Student: What surface does this 65-residue minibinder cover on its target, the heme oxygenase from Cytophagales? Here are the sequences.

Target: MTVSAGSADVLTRLRQETRPYHDALEANEFNQQLKAGTPTEAAAARFLAKLYGFVVPFEAQLRAHAEEFGPEWELTRRYRASLLHQDLPAAATLPLAPNLPPLHTRAQLLGAMYVLEGSTLGGQVISRQLAKAGIAARAYFSGHAEQTGPLWKSFVGLLAEAATPATTDEIVASAILTFQRLHAWIEQA

Starting binder: SQARKNALSALEDIFDTIAMLVSEGDEEKSAQFMEYAAELEKKIKKGEDSKEFIAKVRREKRKLQ

This is the structural model for those sequences.
């Protein structure tokens, strides 16, 4: 019996190999405030401004490659840049991240999507915490709302089916680099 | 009502569970409990009885240990 090394192996590798970079990203000022139960509008706005600079150009690349993904990927339901515009009135003046990970291949896009789609799970928790603190800038974190679980489950199922032994290294490397570039961007003054 | 208060408290417990699962990197269980939160929220908005659903979620939470 032949087990597809790409399907099961890619999700295990993603979880295990990205964990240190995920943890490093979570050590930021805003997440520290959330853990302490003391989030501020200013820290939320700074964090959202950084997310804007990363998400906008990422989604532009995803749109540019949209025809490489069949309708089962539901890309039109995954875009969240407009929610950042709702949270940030002056978003059009915000700087864009100059150092996105390479996003030229489907495997690179899938790795980056793992990071950004996975963040929607934590986003629901953040959105609830901000609401309790009376902070209105939470449209982005509420993202997919009630579709968050289904959209994540659909994505990882499709990712496991799409991955092959030949592309798994590229997918995992892209996810790691996405965490690293996002972390560096968030930490930049 | 007491039933509504109990359902709101259960919703809080589900989000606490999601926060724990996210911090542990358990994306599969995080997504499952997000679905539970969404369903309970819908029941609360519609005024539907949620006692059996809450009991189901609590049983699933116990399996996490």
């Amino acid at each position: 019996m032949t087990v597809s090394a790409g399907s099961a192996d890619v999700l295990t590798r993603l979880r295990q190999e990205t964990r240190p970079y995920h943890d490093a990203l979570e050590a930021n000022e805003f997440n520290q405030q959330l853990k302490a139960g003391t989030p501020t509008e200013a820290a939320a706005a700074r964090f959202l401004a950084k997310l804007y600079g990363f998400v906008v150009p990422f989604e532009a690349q995803l749109r540019a490659h949209a025809e490489e993904f069949g309708p089962e990927w539901e890309l039109t339901r995954r875009y969240r840049a407009s929610l950042l515009h709702q949270d940030l009135p002056a978003a059009a003046t915000l700087p864009l991240a100059p150092n996105l990970p390479p996003l030229h291949t489907r495997a690179q896009l899938l790795g980056a999507m793992y990071v950004l789609e996975g963040s929607t799970l934590g986003g629901q928790v953040i959105s609830r915490q901000l609401a309790k603190a009376g902070i209105a800038a939470r449209a982005y974190f509420s993202g997919h709302a009630e579709q968050t679980g289904p959209l994540w489950k659909s994505f990882v199922g499709l990712l496991a089916e799409a991955a092959t032994p030949a592309t798994t290294d590229e997918i995992v490397a892209s996810a790691i680099l996405t965490f690293q570039r996002l972390h560096a961007w968030i930490e930049q003054a | 009502s007491q039933a509504r208060k109990n359902a709101l408290s259960a919703l809080e417990d589900i989000f606490d569970t999601i926060a724990m699962l996210v911090s542990e990197g358990d994306e599969e269980k995080s997504a499952q409990f997000m679905e539970y939160a969404a369903e309970l929220e819908k029941k609360i908005k519609k005024g539907e009885d949620s006692k059996e659903f809450i009991a189901k979620v609590r049983r699933e939470k116990r399996k996490l240990q």

Tutor: A largely helical surface, where hydrophobic side chains and glycines lie among arginines and lysines. Binder helices 1 and 2 rest against it. Every structure and binding effect we discuss comes from a computational prediction, with no laboratory measurement behind it.

Student: The first round swaps a residue on helix 1, V22I. What happens?

Tutor: Computed binding is about the same. Valine touches target L121 and G122, while the larger isoleucine keeps only L121, so the extra carbon appears to offer nothing. The start remains our working design, the best so far.

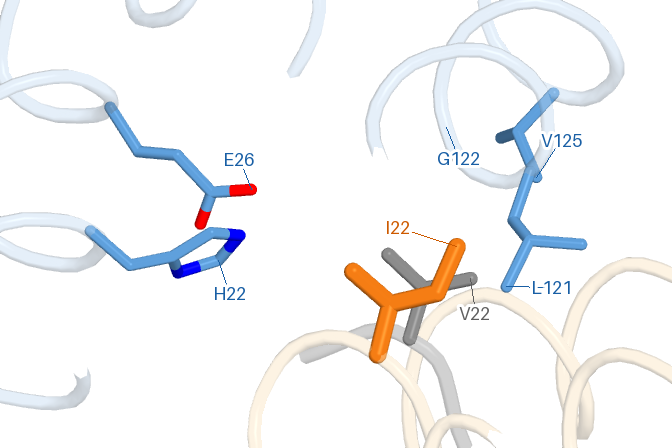
V22I, with the old side chain gray, the new one orange, and target residues including L121 and G122 blue. Dashes in these pictures mark polar contacts in a single prediction; the text follows the consensus of the predictions, so the two can differ.

Student: What about E27F, on helix 2?

Tutor: Predicted binding is far stronger. Glutamate forms a salt bridge with target R15 and touches L121 and W152. Phenylalanine gives up the bridge, keeps the other two, and adds target H22, Y114 and G118, plus a backbone hydrogen bond to W152. The ring probably fills a largely nonpolar pocket that suits a charge poorly. Binder D26, S30 and E41 also gain contacts, and the swap is kept.

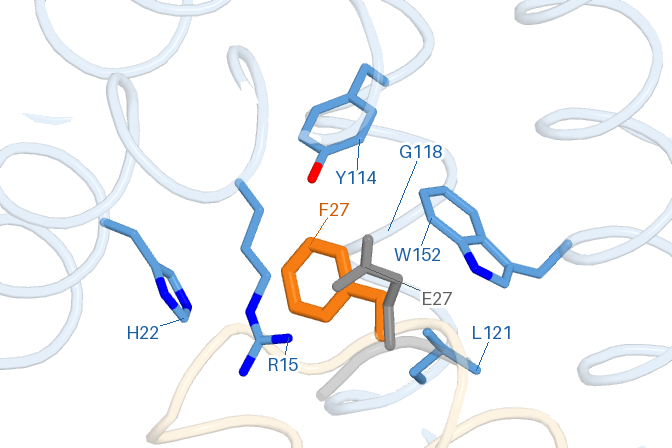
E27F among target R15, H22, Y114, G118, L121 and W152.

Student: And F15L, on helix 1?

Tutor: It is predicted to bind far worse. Phenylalanine spans target Q124, V125 and R128, whereas leucine reaches only R128. Hydrophobicity alone seems insufficient without the ring's breadth, so F15 stays.

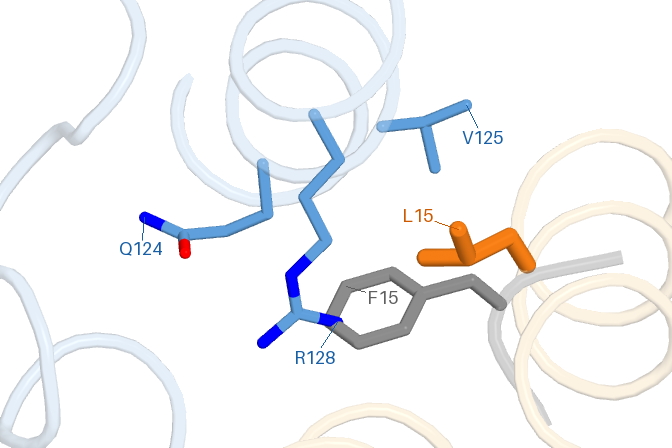
F15L beside target Q124, V125 and R128.

Student: What does E35D do on helix 2?

Tutor: Expected affinity hardly changes. The shorter aspartate stops nestling against target G149, P150 and K153 but retains the salt bridge to K153, suggesting that the charge pair matters more. The working design keeps E35.

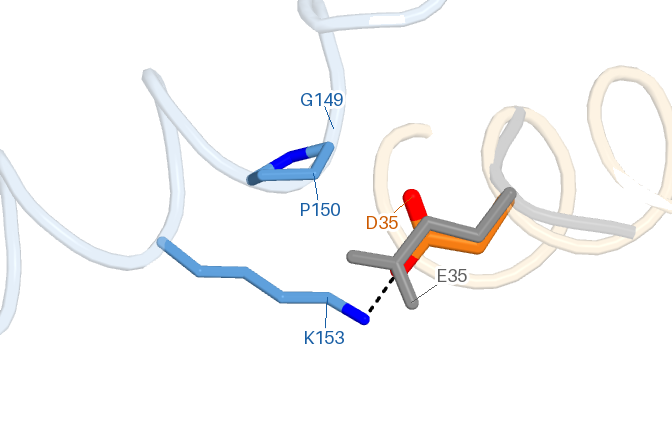
E35D near target G149, P150 and K153.

Student: How does F27I fare?

Tutor: Computed binding goes down sharply. Of the ring's target partners, isoleucine holds only W152, and binder D26 loses its salt bridge to target R15. A shorter, branched side chain apparently cannot fill the pocket.

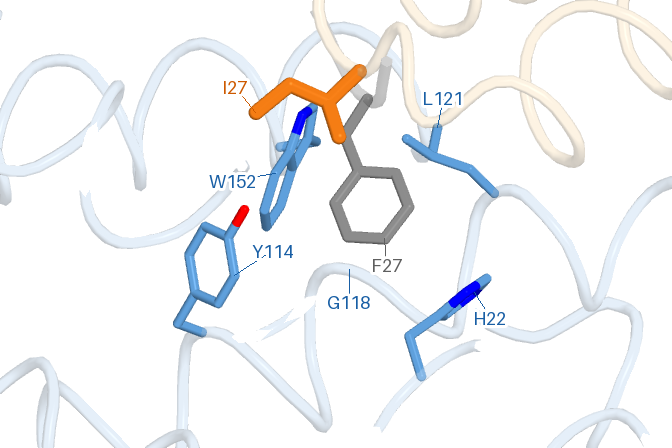
F27I with target H22, Y114, G118, L121 and W152.

Student: And valine there, F27V?

Tutor: Predicted binding is again far weaker than with phenylalanine. Contacts with target H22, Y114, G118 and L121 disappear, leaving W152. That fits the same lack of reach, and F27 remains.

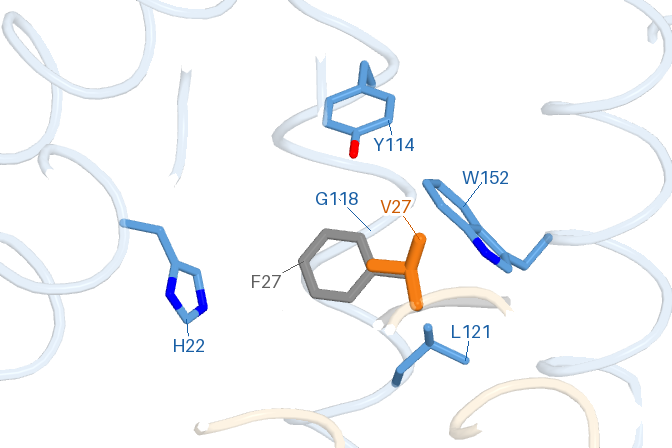
F27V amid target H22, Y114, G118, L121 and W152.

Student: The next round is D26T, in the loop between the helices. What follows?

Tutor: It is expected to reduce affinity greatly. Aspartate lies against target R15 and pairs with its positive charge, while neutral threonine finds no lasting partner. The loop seems to need that salt bridge, so D26 is retained.

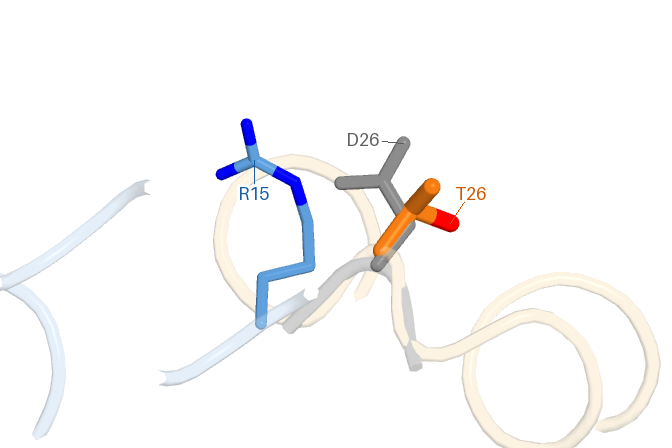
D26T next to target R15.

Student: What about A19F, on helix 1?

Tutor: That variant is predicted to bind far worse. Alanine touches target V125, and phenylalanine adds target K35. However, binder F15 loses target Q124, and binder E35 loses target P150. The bulk may disturb how both helices sit, and alanine stays.

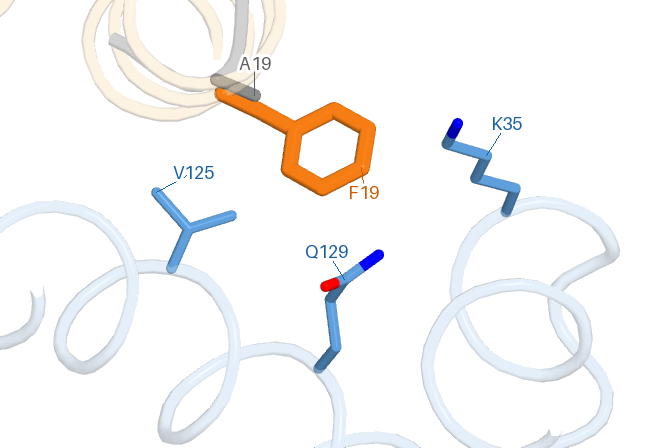
A19F near target K35, V125 and Q129.

Student: Does F15Y change anything?

Tutor: Computed binding holds roughly level. Tyrosine covers target Q124, V125 and R128 just as phenylalanine does, so the ring likely does the work and the hydroxyl is merely tolerated. We continue with F15.

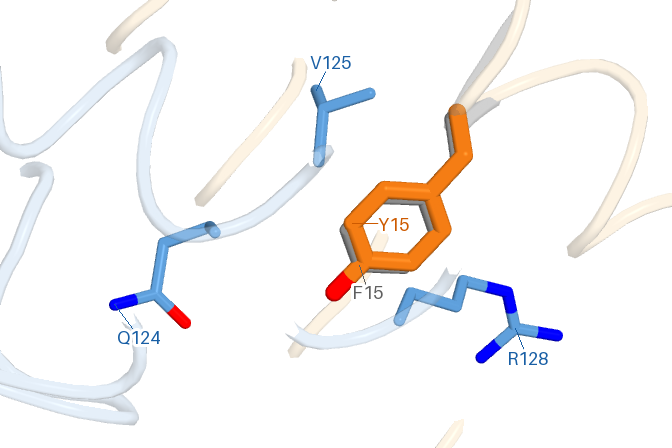
F15Y against target Q124, V125 and R128.

Student: And E28F, on helix 2?

Tutor: Predicted binding is weaker, so the swap is dropped. Glutamate only grazes target W152. Phenylalanine reaches target L11 and V156, while binder E35 loses target G149. These contacts don't readily explain the decline.

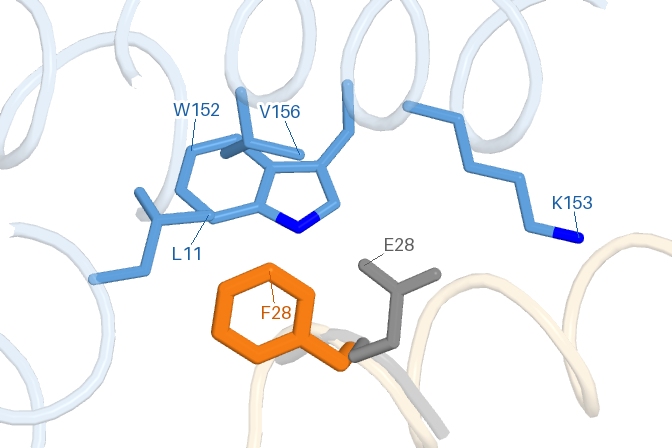
E28F with target L11, W152, K153 and V156.

Student: What about E28N at the same position?

Tutor: This is expected to enhance affinity. Asparagine replaces the glancing contact with a hydrogen bond to target W152, perhaps because its short, neutral amide sits at a suitable distance. N28 joins F27 in the working design.

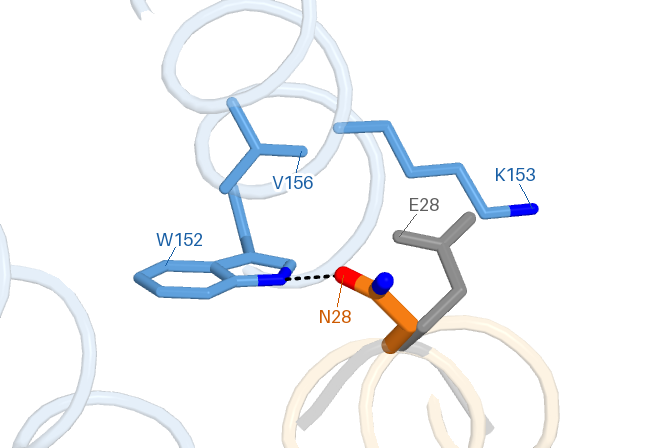
E28N beside target W152, K153 and V156.

Student: How does E35A compare with that design?

Tutor: Computed binding goes down. Alanine loses both the packing against target P150 and K153 and the salt bridge to K153. Since aspartate is tolerated here, the missing negative charge is the likelier cause. E35 stays.

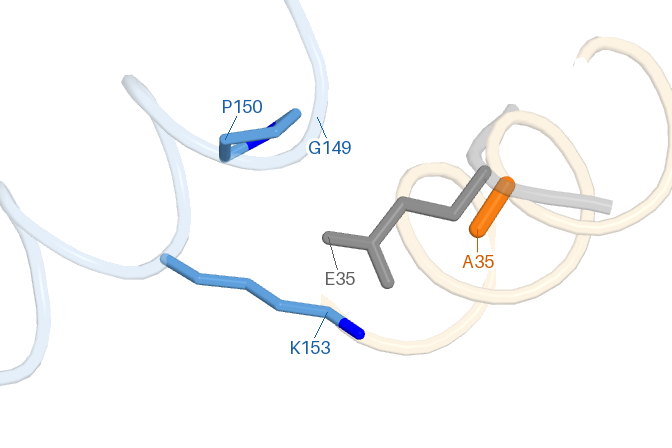
E35A near target G149, P150 and K153.

Student: What happens with F27I now that N28 is present?

Tutor: It is still predicted to bind far worse. Isoleucine keeps target W152 and picks up target L11 and V156, but abandons H22, Y114, G118 and L121. The new contacts seem a poor substitute for filling the pocket, so F27 is kept.

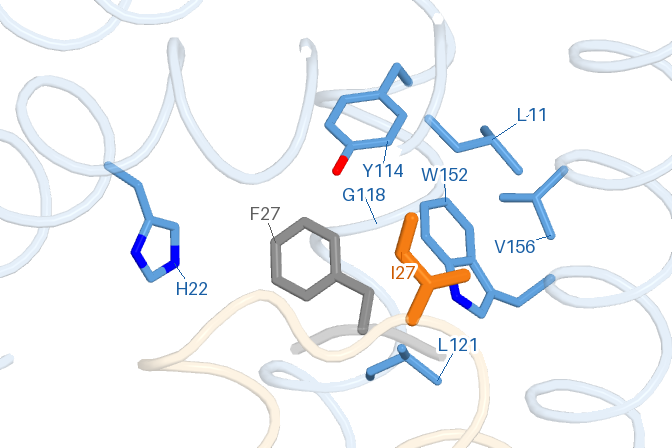
F27I among target L11, H22, Y114, G118, L121, W152 and V156.

Student: And N28I?

Tutor: The swap is expected to reduce affinity, and N28 remains. Isoleucine trades the hydrogen bond to target W152 for contact with V156, and binder S30 leaves target L121. As with phenylalanine here, nonpolar contact appears less useful than a well-placed polar group.

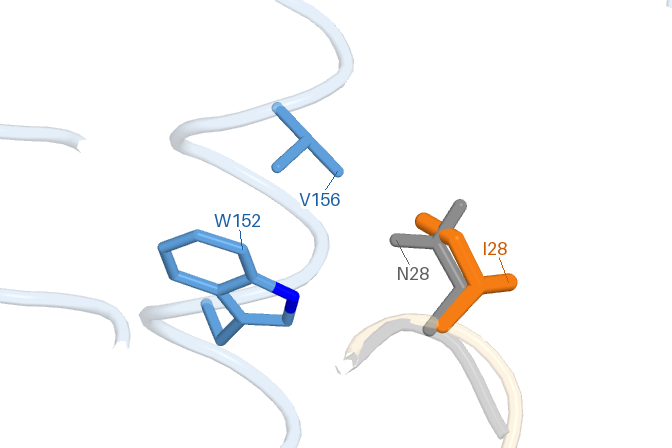
N28I alongside target W152 and V156.

Student: What does M34V do, on helix 2?

Tutor: Computed binding goes up, and the working design takes V34. Methionine touches target L121 and Q124, while valine touches Q124 and T148. Binder F15 also gains target V125, though binder A31 loses target G149. The compact side chain may let the helices settle more snugly.

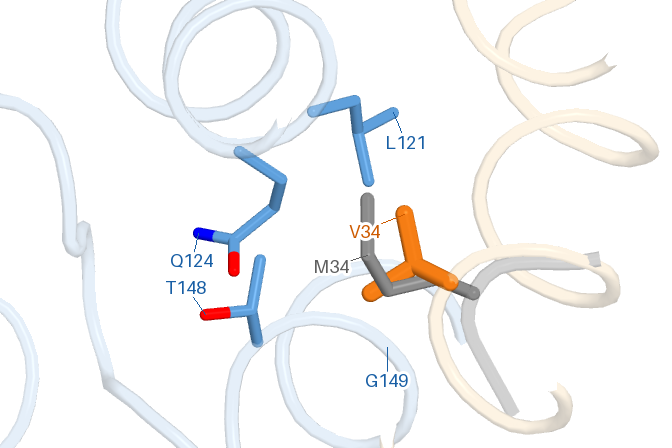
M34V with target L121, Q124, T148 and G149.

Student: And F15G, back on helix 1?

Tutor: Predicted binding is weaker, so F15 stays. Where the ring covers target Q124, V125 and R128, glycine just brushes V125, and binder E12 loses its salt bridge to R128. Glycine's flexibility may also loosen the helix.

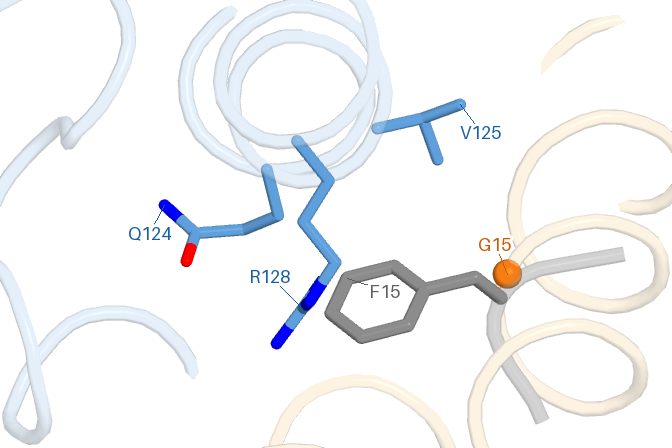
F15G beside target Q124, V125 and R128.

Student: Which design ranks best overall?

Tutor: The one carrying E27F, E28N and M34V. It is predicted to bind far better than the start, and its interface is modelled with confidence.

Final binder: SQARKNALSALEDIFDTIAMLVSEGDFNKSAQFVEYAAELEKKIKKGEDSKEFIAKVRREKRKLQ

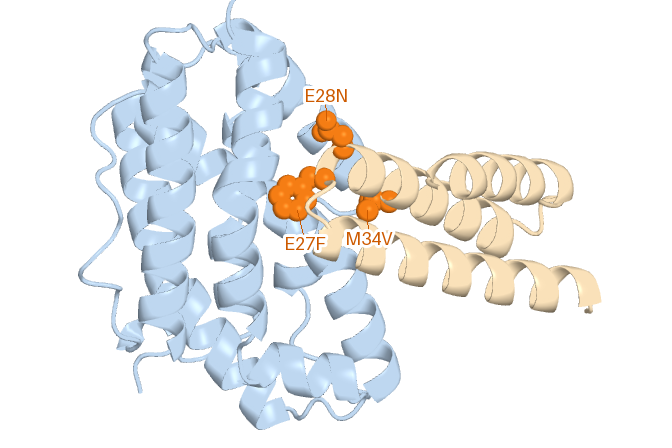
The whole final complex, with the target pale blue, the binder pale orange, and the side chains from E27F, E28N and M34V as orange spheres.

Student: So what does this target want from a binder?

Tutor: The predictions favor two aromatic anchors: phenylalanine at binder position 27, among target H22, Y114, G118, L121 and W152, and phenylalanine or tyrosine at 15, across target Q124, V125 and R128. They also favor aspartate at 26 facing target R15, either acidic residue at 35 facing target K153, asparagine at 28 bonding to target W152, and a compact valine at 34. Position 22 accepts valine or isoleucine.

They argue against replacing either ring with a smaller, nonaromatic residue, removing the charge at 26 or 35, or putting bulky hydrophobic side chains at 19 or 28, even when those make new contacts.